The target is a bacterial nucleotide binding methyltransferase, possibly a single domain of it: MHHFLKANGTFIFSIEHPVFTAEGSQDFIYDEDGNIISFPVDHYFDSGKRTVHFLGQDMTKYHRTITQYFESLRQNGFRVDQLKEPTPGEEMQDIPGMRDEFRRPMMLIFSATNIK

The starting binder is a nanobody, numbered sequentially along its chain: QVQLQESGGGLVQAGGSLRLSCAASGRTFSIPVMGWFRQAPGKEREFVAAVFKSSGSTYYADSVKGRFTISRDNAKNTVFLQMNSLKPEDTAVYYCAGEARYLADGVLIVEIYWGKGTQVTVSS

The two are predicted to dock like this:
Amino acid sequence: MHHFLKANGTFIFSIEHPVFTAEGSQDFIYDEDGNIISFPVDHYFDSGKRTVHFLGQDMTKYHRTITQYFESLRQNGFRVDQLKEPTPGEEMQDIPGMRDEFRRPMMLIFSATNIK
Amino acid sequence: QVQLQESGGGLVQAGGSLRLSCAASGRTFSIPVMGWFRQAPGKEREFVAAVFKSSGSTYYADSVKGRFTISRDNAKNTVFLQMNSLKPEDTAVYYCAGEARYLADGVLIVEIYWGKGTQVTVSS
Repeated sequence: MHHFLKANGTFIFSIEHPVFTAEGSQDFIYDEDGNIISFPVDHYFDSGKRTVHFLGQDMTKYHRTITQYFESLRQNGFRVDQLKEPTPGEEMQDIPGMRDEFRRPMMLIFSATNIK
Repeated sequence: QVQLQESGGGLVQAGGSLRLSCAASGRTFSIPVMGWFRQAPGKEREFVAAVFKSSGSTYYADSVKGRFTISRDNAKNTVFLQMNSLKPEDTAVYYCAGEARYLADGVLIVEIYWGKGTQVTVSS
């Protein structure tokens, strides 16, 4: 979670998108020819630790639902003003691989105001 | 069918730097995580660093945090390990590794690939 601005009680920050973090692998499923089949979303409502096993090494990531992030902000005295799911701009869409970013969200941006 | 080729090893004085490269060929699209392991004589192979393809997230063994930086150039299918402030205990054979995942005929295939290794020797 990244905190960018706290002026006048306004708060802008980004997280890895819950769709992106849910299954844990954080990658597309490909066929044997390299075509993207899908991006897996699984265990979405099972929030908490995700472990990626890489050759005996456990690498830890965390998953929370959109509701959990929203309610955490609200319960701590923030009003959520805006959500953004950024995609590559038009000028970047011709870069190889960049169009794949439209197949699933990777980041979620909150704009919130401290109302307490 | 992925091949991993390391380069950049050698002899360096303590406090020096080296940059390792690992070039991947074949079905590189199916490798969500790539990384480096090392093995010193008489010791078990140990994890050094890993990087995710999609997010660019990095992970490091405690012994190298702050000194080593892993990066990945997806366009070139190449993973780099920048090793700074090298110590004699960093002396080892460094191996590039990756785990490939893809569907073939409705079956998820998971394959493990290792490079041949590159020697890093840090002298006092």

All structures here are computed, and every binding outcome is judged from those predicted interfaces rather than measured.

## Trial 1: F29I and A97T

The variant with F29I and A97T is predicted to bind worse than the starting design, which remains the current lead. In the binder's CDR1, Phe29 rests against target Tyr30, Asp33 and Gly34, whereas isoleucine only grazes that loop. Thr97, at the base of CDR3, sits closer to target Phe54 and Leu55 than alanine does, but the pair brings no net benefit.

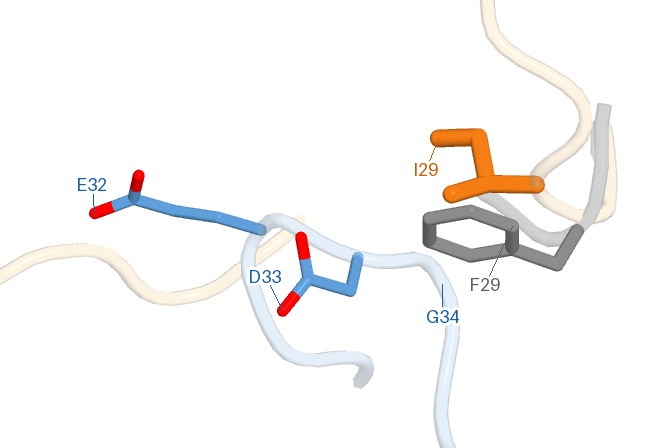
F29I near target Glu32, Asp33 and Gly34, with the old binder laid onto the new pose, the old side chain gray, the new one orange and target residues blue. Here and below, any dashes link polar atoms that lie close in one sampled model; the text counts only contacts that most of the models share.

## Trial 2: Y59L and Y102F

For Y59L with Y102F, the prediction is a step back from the current lead. The binder's CDR2 Tyr59 lies on target Met59 and Lys61 and hydrogen-bonds to the backbone of Thr60. Leucine, shorter and without a hydroxyl, trades all this for contact with target Gln57. In CDR3, Phe102 extends tyrosine's contact with target Glu32 to Tyr30 and Asp31, so position 59 seems the likelier cost.

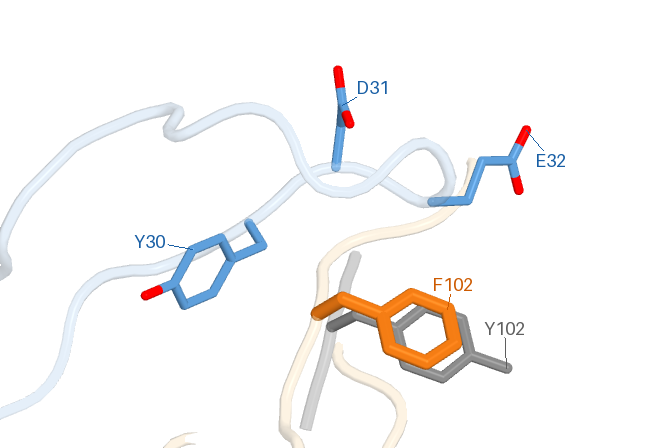
Y102F beside target Tyr30, Asp31 and Glu32.

## Trial 3: I31V and S55R

When I31V and S55R are modeled, the complex is about as stable as before, and the current lead stays. Neither residue at binder position 31 steadily touches the target. In CDR2, Arg55 keeps serine's contact with target Phe20, reaches Met106 and forms a salt bridge with Glu16, but also approaches the positive Lys61. Attraction and repulsion may cancel, though a shift in pose complicates that reading.

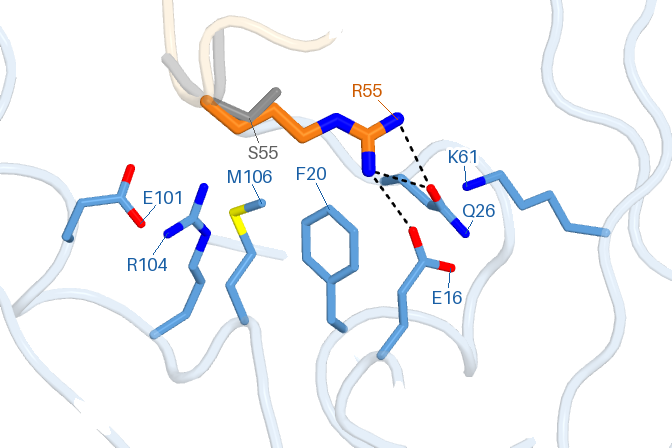
S55R among target Glu16, Phe20, Lys61 and Met106, with the old binder laid onto the new pose.

## Trial 4: S30N and A104I

Were the binder to take on S30N and A104I, the expected result would be weaker binding, so neither is kept. Asn30 in CDR1 reaches target Tyr30, where serine has no steady partner, and Ile104 in CDR3 meets target Glu32 as alanine does. Binder Phe29 loses touch with target Asp33, but the contacts offer no clear explanation.

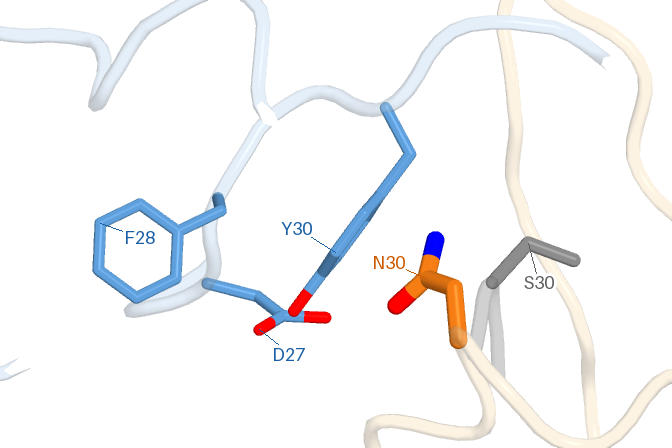
S30N near target Asp27, Phe28 and Tyr30.

## Trial 5: F29G and P32V

F29G with P32V appears to improve predicted binding, and this variant becomes the current lead. Gly29 gives up most of phenylalanine's packing, while Val32 adds target Tyr30 to proline's contact with Asp27. Nearby, binder Arg27 gains a salt bridge with target Asp33 and binder Ser30 reaches target Tyr30, although binder Leu103 loses its backbone hydrogen bond to target Glu32. Adding glycine and removing proline both loosen a backbone, which may let CDR1 settle against the target loop.

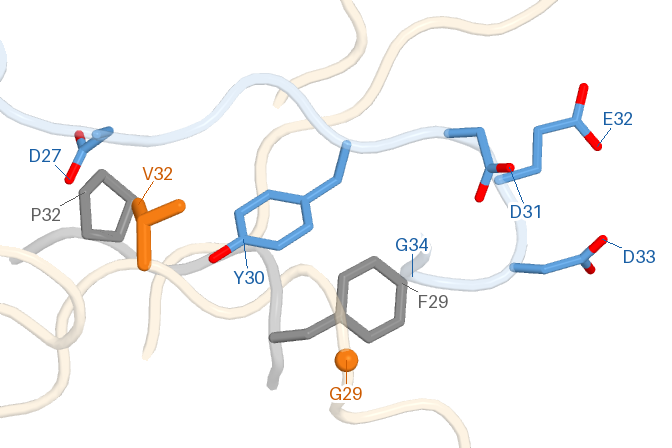
F29G and P32V beside target Asp27, Tyr30, Asp33 and Gly34.

## Trial 6: G35L and L103A

The variant carrying G35L and L103A has far lower predicted affinity and is set aside. The model cannot place it on the target with confidence, so only the old contacts can guide us. Binder Gly35 just brushes target Phe54, and Leu103 in CDR3 nestles against target Ile29 and Ile37 while hydrogen-bonding to Tyr30 through the backbone. Leucine at 35 may crowd the interface, and alanine at 103 may remove a hydrophobic anchor.

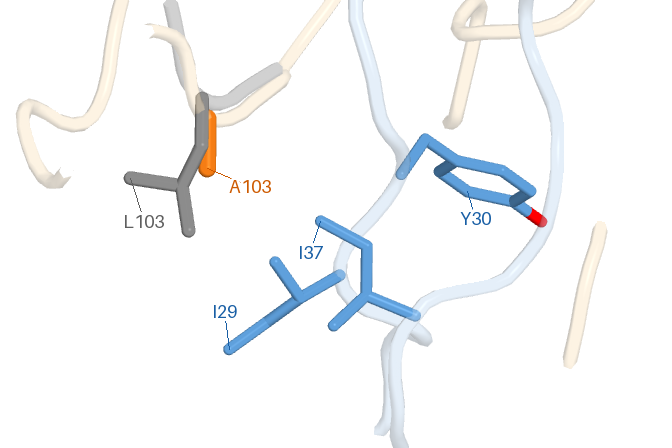
L103A with target Ile29, Tyr30 and Ile37.

## Trial 7: S55F and R101D

With S55F and R101D, the binder is predicted to bind far worse, and the current lead stands. In CDR3, Arg101 forms a salt bridge with target Asp27 and a hydrogen bond to the backbone of His53. Aspartate loses both and brings negative charge toward an acidic loop, a plausible cost. Binder Phe55 keeps target Phe20 and exchanges Gln26 for Met106, while neighboring Ser54 loses its hydrogen bonding to target Arg104.

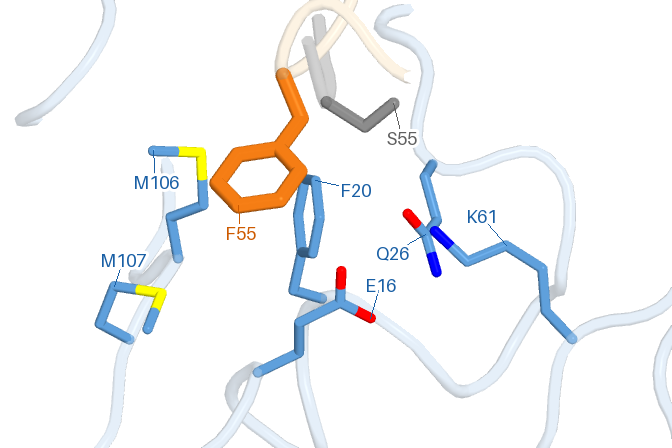
S55F near target Phe20, Gln26 and Met106.

## Trial 8: V32K and F52W

For V32K with F52W, the model shows a large drop from the current lead, and both are discarded. Binder Lys32 keeps valine's contact with target Asp27 but not Tyr30, and binder Lys53 also loses that tyrosine. In CDR2, Trp52 adds target Phe54 to phenylalanine's partners, Val52 and Met59. The larger side chains may disturb the fit around target Tyr30.

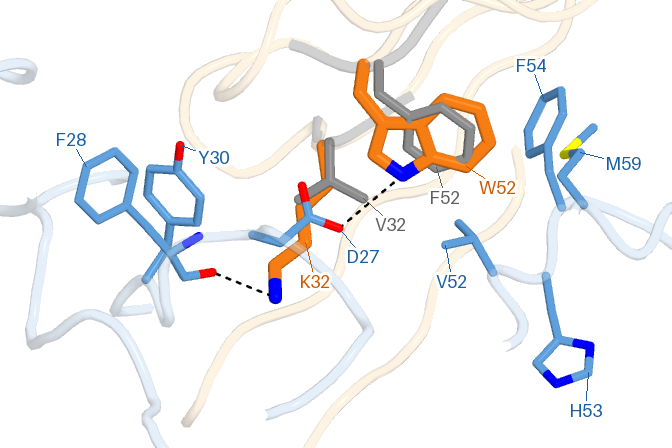
F52W and V32K with target Asp27, Tyr30, Val52, Phe54 and Met59.

## Trial 9: K53R and V107T

Modeling K53R and V107T stabilizes the complex, and both pass into the current lead. Arg53 in CDR2 hydrogen-bonds to and lies against target Tyr30 just as lysine does, and position 107 in CDR3 has no steady contact either way. Elsewhere, binder Val33 gains target Leu55, and binder Phe47 and Phe52 gain target Phe54, while some other contacts lapse. Better seating on this hydrophobic patch is possible, but the substituted residues' own contacts do not explain the gain.

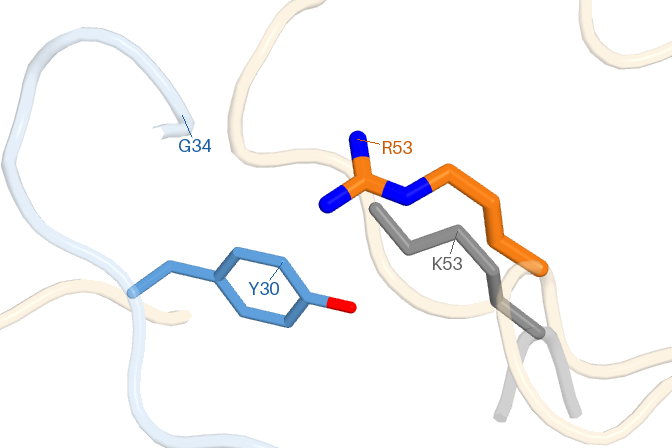
K53R near target Tyr30 and Gly34.

## Trial 10: G35Y and S55D

Adopting G35Y and S55D would bring a large predicted loss of binding, so the current lead is unchanged. Where glycine scarcely meets target Leu55, binder Tyr35 presses on Phe54 and Leu55 and hydrogen-bonds to the latter's backbone. Binder Val33 loses both of those partners, suggesting that the tyrosine displaces existing packing. Binder Asp55 keeps target Phe20 but loses Met106, and its charge may be unwelcome near target Glu16.

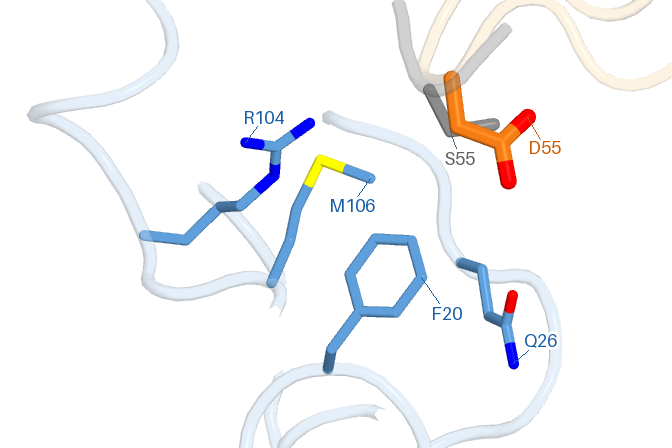
S55D near target Phe20, Gln26, Arg104 and Met106.

## Trial 11: V32F and E99L

V32F with E99L appears to impair binding in the model, and is not carried forward. Glu99 in CDR3 contacts target Phe54 and Leu55 and hydrogen-bonds to the Leu55 backbone; leucine retains only Phe54. Binder Phe32 leaves target Tyr30 for Ser25, Asp27 and Val52, and the pose shifts. Even beside a hydrophobic patch, a polar side chain may be valuable because it satisfies a backbone group.

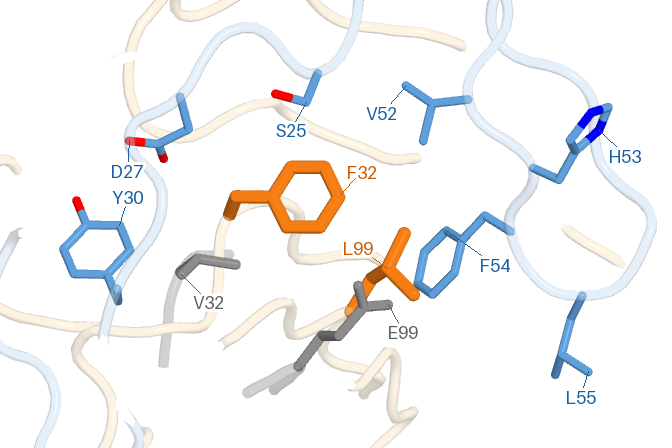
E99L and V32F with target Ser25, Asp27, Tyr30, Val52, Phe54 and Leu55.

## Trial 12: R101H and Y102Q

The variant with R101H and Y102Q has much lower computed affinity than the current lead, which is retained. Binder His101 loses arginine's hydrogen bond to the backbone of target His53, perhaps for lack of reach. Binder Gln102 only skims target Asp31 and Glu32, where the tyrosine ring rests. Both substitutions loosen CDR3's contact, and their effects cannot be separated.

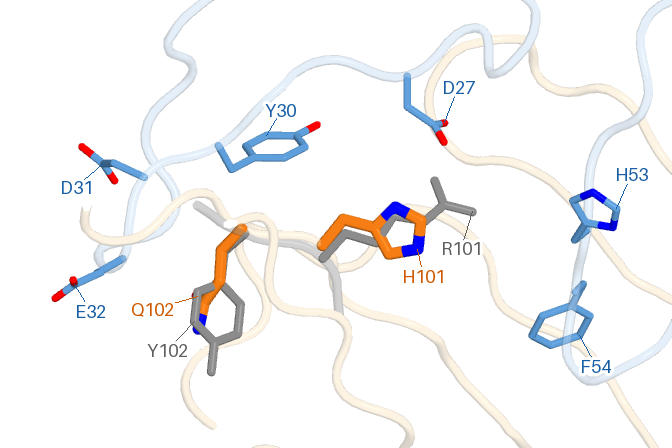
Y102Q and R101H near target Asp27, Tyr30, Asp31, Glu32 and His53.

## Trial 13: R53K and S54L

The R53K and S54L variant is expected to bind far worse, and is dropped. Binder Lys53 keeps the hydrogen bond to target Tyr30 but loses the packing against it. Beside it in CDR2, Leu54 touches target Phe28 as serine does. These modest changes hardly explain so large a loss. Since earlier leads carry Lys53, suspicion falls on leucine's bulk and missing hydroxyl.

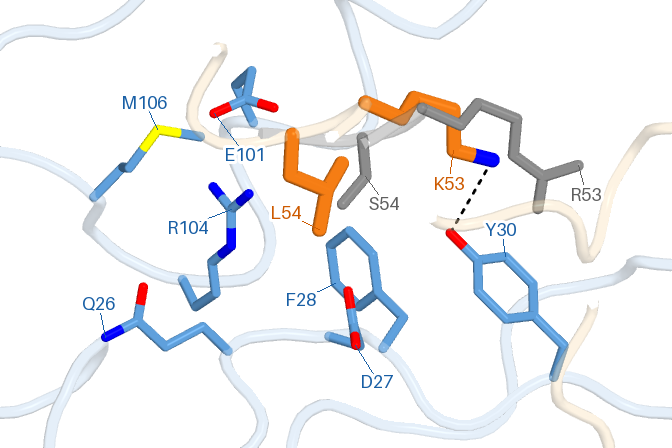
S54L and R53K near target Phe28, Tyr30 and Arg104.

## Trial 14: S30V and S57N

For S30V with S57N, the prediction is an advance on the current lead, which this variant replaces. Binder Val30 rests on target Glu32, whereas serine only brushes Asp31 and Gly34. In CDR2, Asn57 hydrogen-bonds to target Gln26, where serine has no steady contact. Binder Leu103 also regains its backbone hydrogen bond with target Glu32, though Tyr102 loses target Asp31. Either modest enlargement could help by closing a gap.

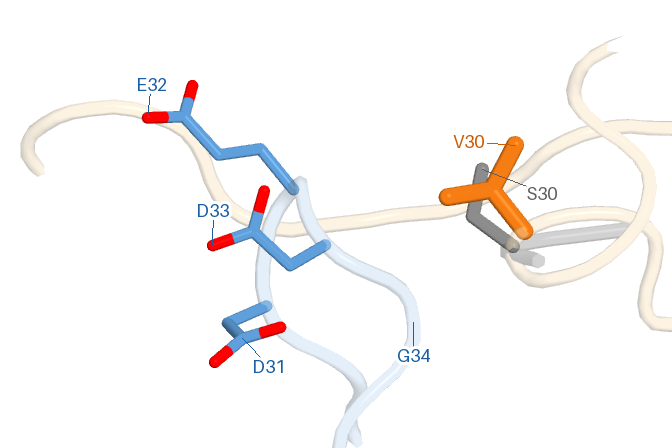
S30V beside target Asp31, Glu32, Asp33 and Gly34.

## Trial 15: Y59K and E99Y

When Y59K and E99Y are modeled, the complex is strongly destabilized, so the current lead stays. Binder Lys59 keeps target Phe54 and Met59 and hydrogen-bonds to the backbone of Asp58, but loses tyrosine's contact with Lys61. Binder Tyr99 covers target Phe54 and Leu55 without glutamate's hydrogen bond, and binder Arg101 loses its bond to target His53. The added packing seems a poor exchange for these polar links.

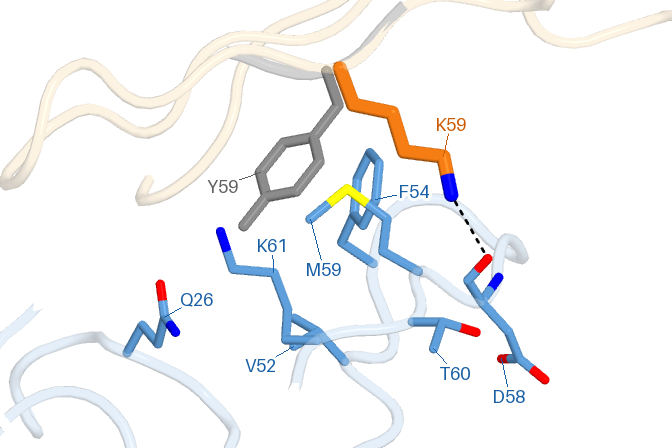
Y59K with target Phe54, Asp58, Met59 and Lys61.

## Trial 16: V32P and Y102R

Were the binder to take on V32P and Y102R, predicted binding would fall sharply, and neither is adopted. Binder Pro32 still touches target Tyr30, and Arg102 touches target Asp31 as well as tyrosine's partner Glu32, but forms no salt bridge. Binder Val33, Phe47 and Phe52 lose contacts with target Leu55, Met59 and Phe54, respectively. Restoring proline may stiffen CDR1, though the arginine could also be responsible.

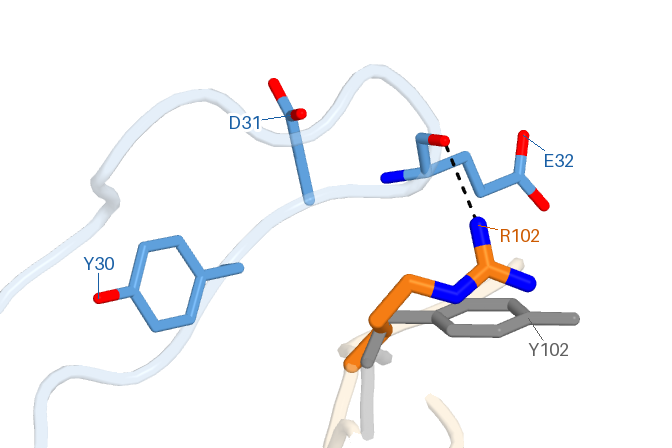
Y102R beside target Tyr30, Asp31 and Glu32.

## Trial 17: F52W and A104V

F52W with A104V appears to weaken modeled binding greatly, leaving the current lead in place. Binder Trp52 has the same partners as phenylalanine, target Val52 and Phe54, and Val104 moves closer to target Glu32 than alanine. Meanwhile binder Val33, Ser54 and Tyr59 lose contacts with target Leu55, Arg104 and Phe54, respectively. Both variants containing Trp52 fare much worse, suggesting an oversized ring, although neither tests it alone.

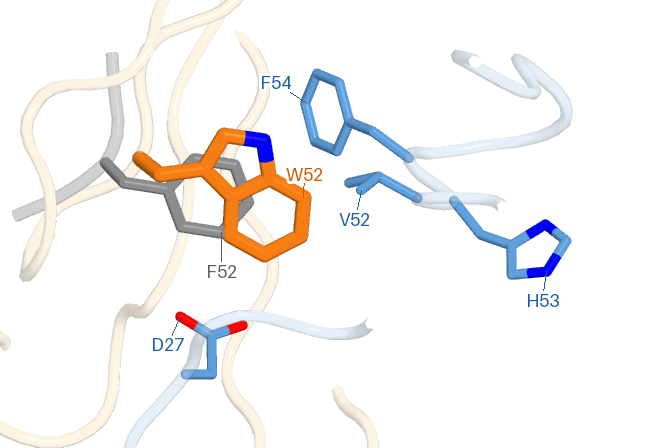
F52W with target Asp27, Val52, His53 and Phe54.

## Trial 18: G29L and Y59W

The variant carrying G29L and Y59W has lower predicted affinity and is not kept. Binder Leu29 reaches target Glu32, where glycine only grazes Gly34, and Trp59 adds target Val52 to tyrosine's partners. However, binder Arg27 loses its hydrogen bond to the backbone of target Glu32, and binder Asn57 loses its bond to target Gln26. Each larger residue may unsettle a polar neighbor.

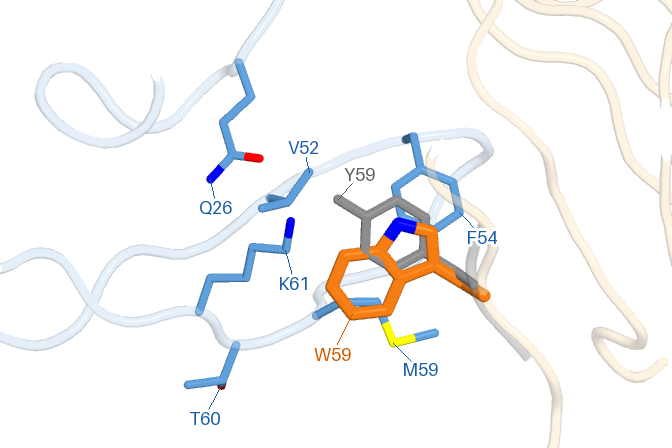
Y59W with target Gln26, Val52, Phe54, Met59 and Lys61.

## Trial 19: F52D and E99W

With F52D and E99W, the binder is predicted to bind far worse, and the current lead holds. Binder Asp52 abandons the packing on target Val52 and Phe54 and sits near the like-charged Asp27. Binder Trp99 touches target Phe54 but loses Leu55 and its backbone hydrogen bond. Both changes plausibly cost binding, despite a new salt bridge from binder Arg101 to target Glu23.

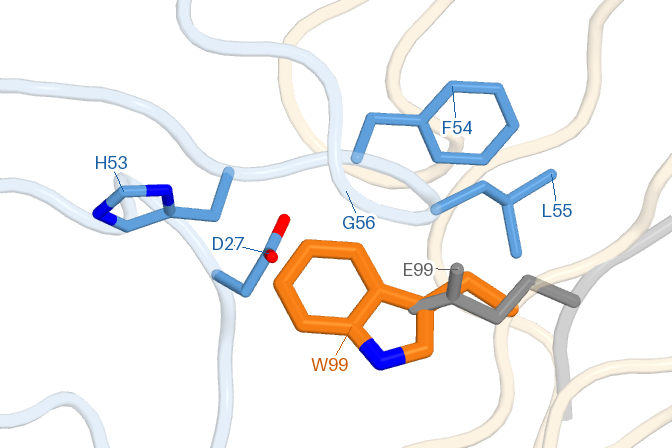
E99W near target His53, Phe54, Leu55 and Gly56.

## The resulting design

The best design overall comes from trial 14 and carries F29G, S30V, P32V, K53R, S57N and V107T. It is predicted to bind far better than the starting design, with a confidently modeled interface.

Its sequence is: QVQLQESGGGLVQAGGSLRLSCAASGRTGVIVVMGWFRQAPGKEREFVAAVFRSSGNTYYADSVKGRFTISRDNAKNTVFLQMNSLKPEDTAVYYCAGEARYLADGTLIVEIYWGKGTQVTVSS

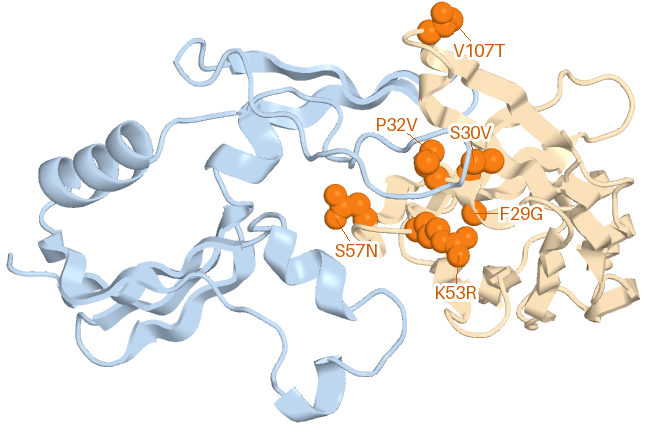
The whole final complex, with the target pale blue, the binder pale orange and side chains that differ from the start as orange spheres.

## What the target favors

Substitutions always come in pairs here, so preferences at single positions are inferences.

The predictions favor hydrophobic cover for target Val52, Phe54, Leu55 and Met59, supplied by binder Val33, Phe37, Phe47, Ala50, Phe52, Tyr59 and Ile112. Moderate aromatic rings suit positions 52 and 59, and glycine leaves room at 35. Alongside this patch, the models favor binder Glu99 and Arg101, which hydrogen-bond to the backbones of target Leu55 and His53.

Along the target's acidic loop, the predictions favor binder Gly29, compact valines at 30 and 32, and Tyr102 against target Glu32. Binder Leu103 covers target Ile29 and Ile37 and pairs with the loop's backbone, which binder Arg27 also reaches. In CDR2, small polar residues suit positions 54 and 57, hydrogen-bonding to target Arg104 and Gln26. Binder Ser55 rests on target Phe20 and Met106, though arginine seems tolerated there. Binder Arg53 arrives with a predicted gain but has no steady contact in the final model.

The predictions argue against added bulk at binder positions 32, 35, 52, 54 and 104, against aspartate at 52, 55 or 101, and against trading the hydrogen bond at 99 for hydrophobic surface. They favor new contacts that leave the neighboring packing and hydrogen bonds intact.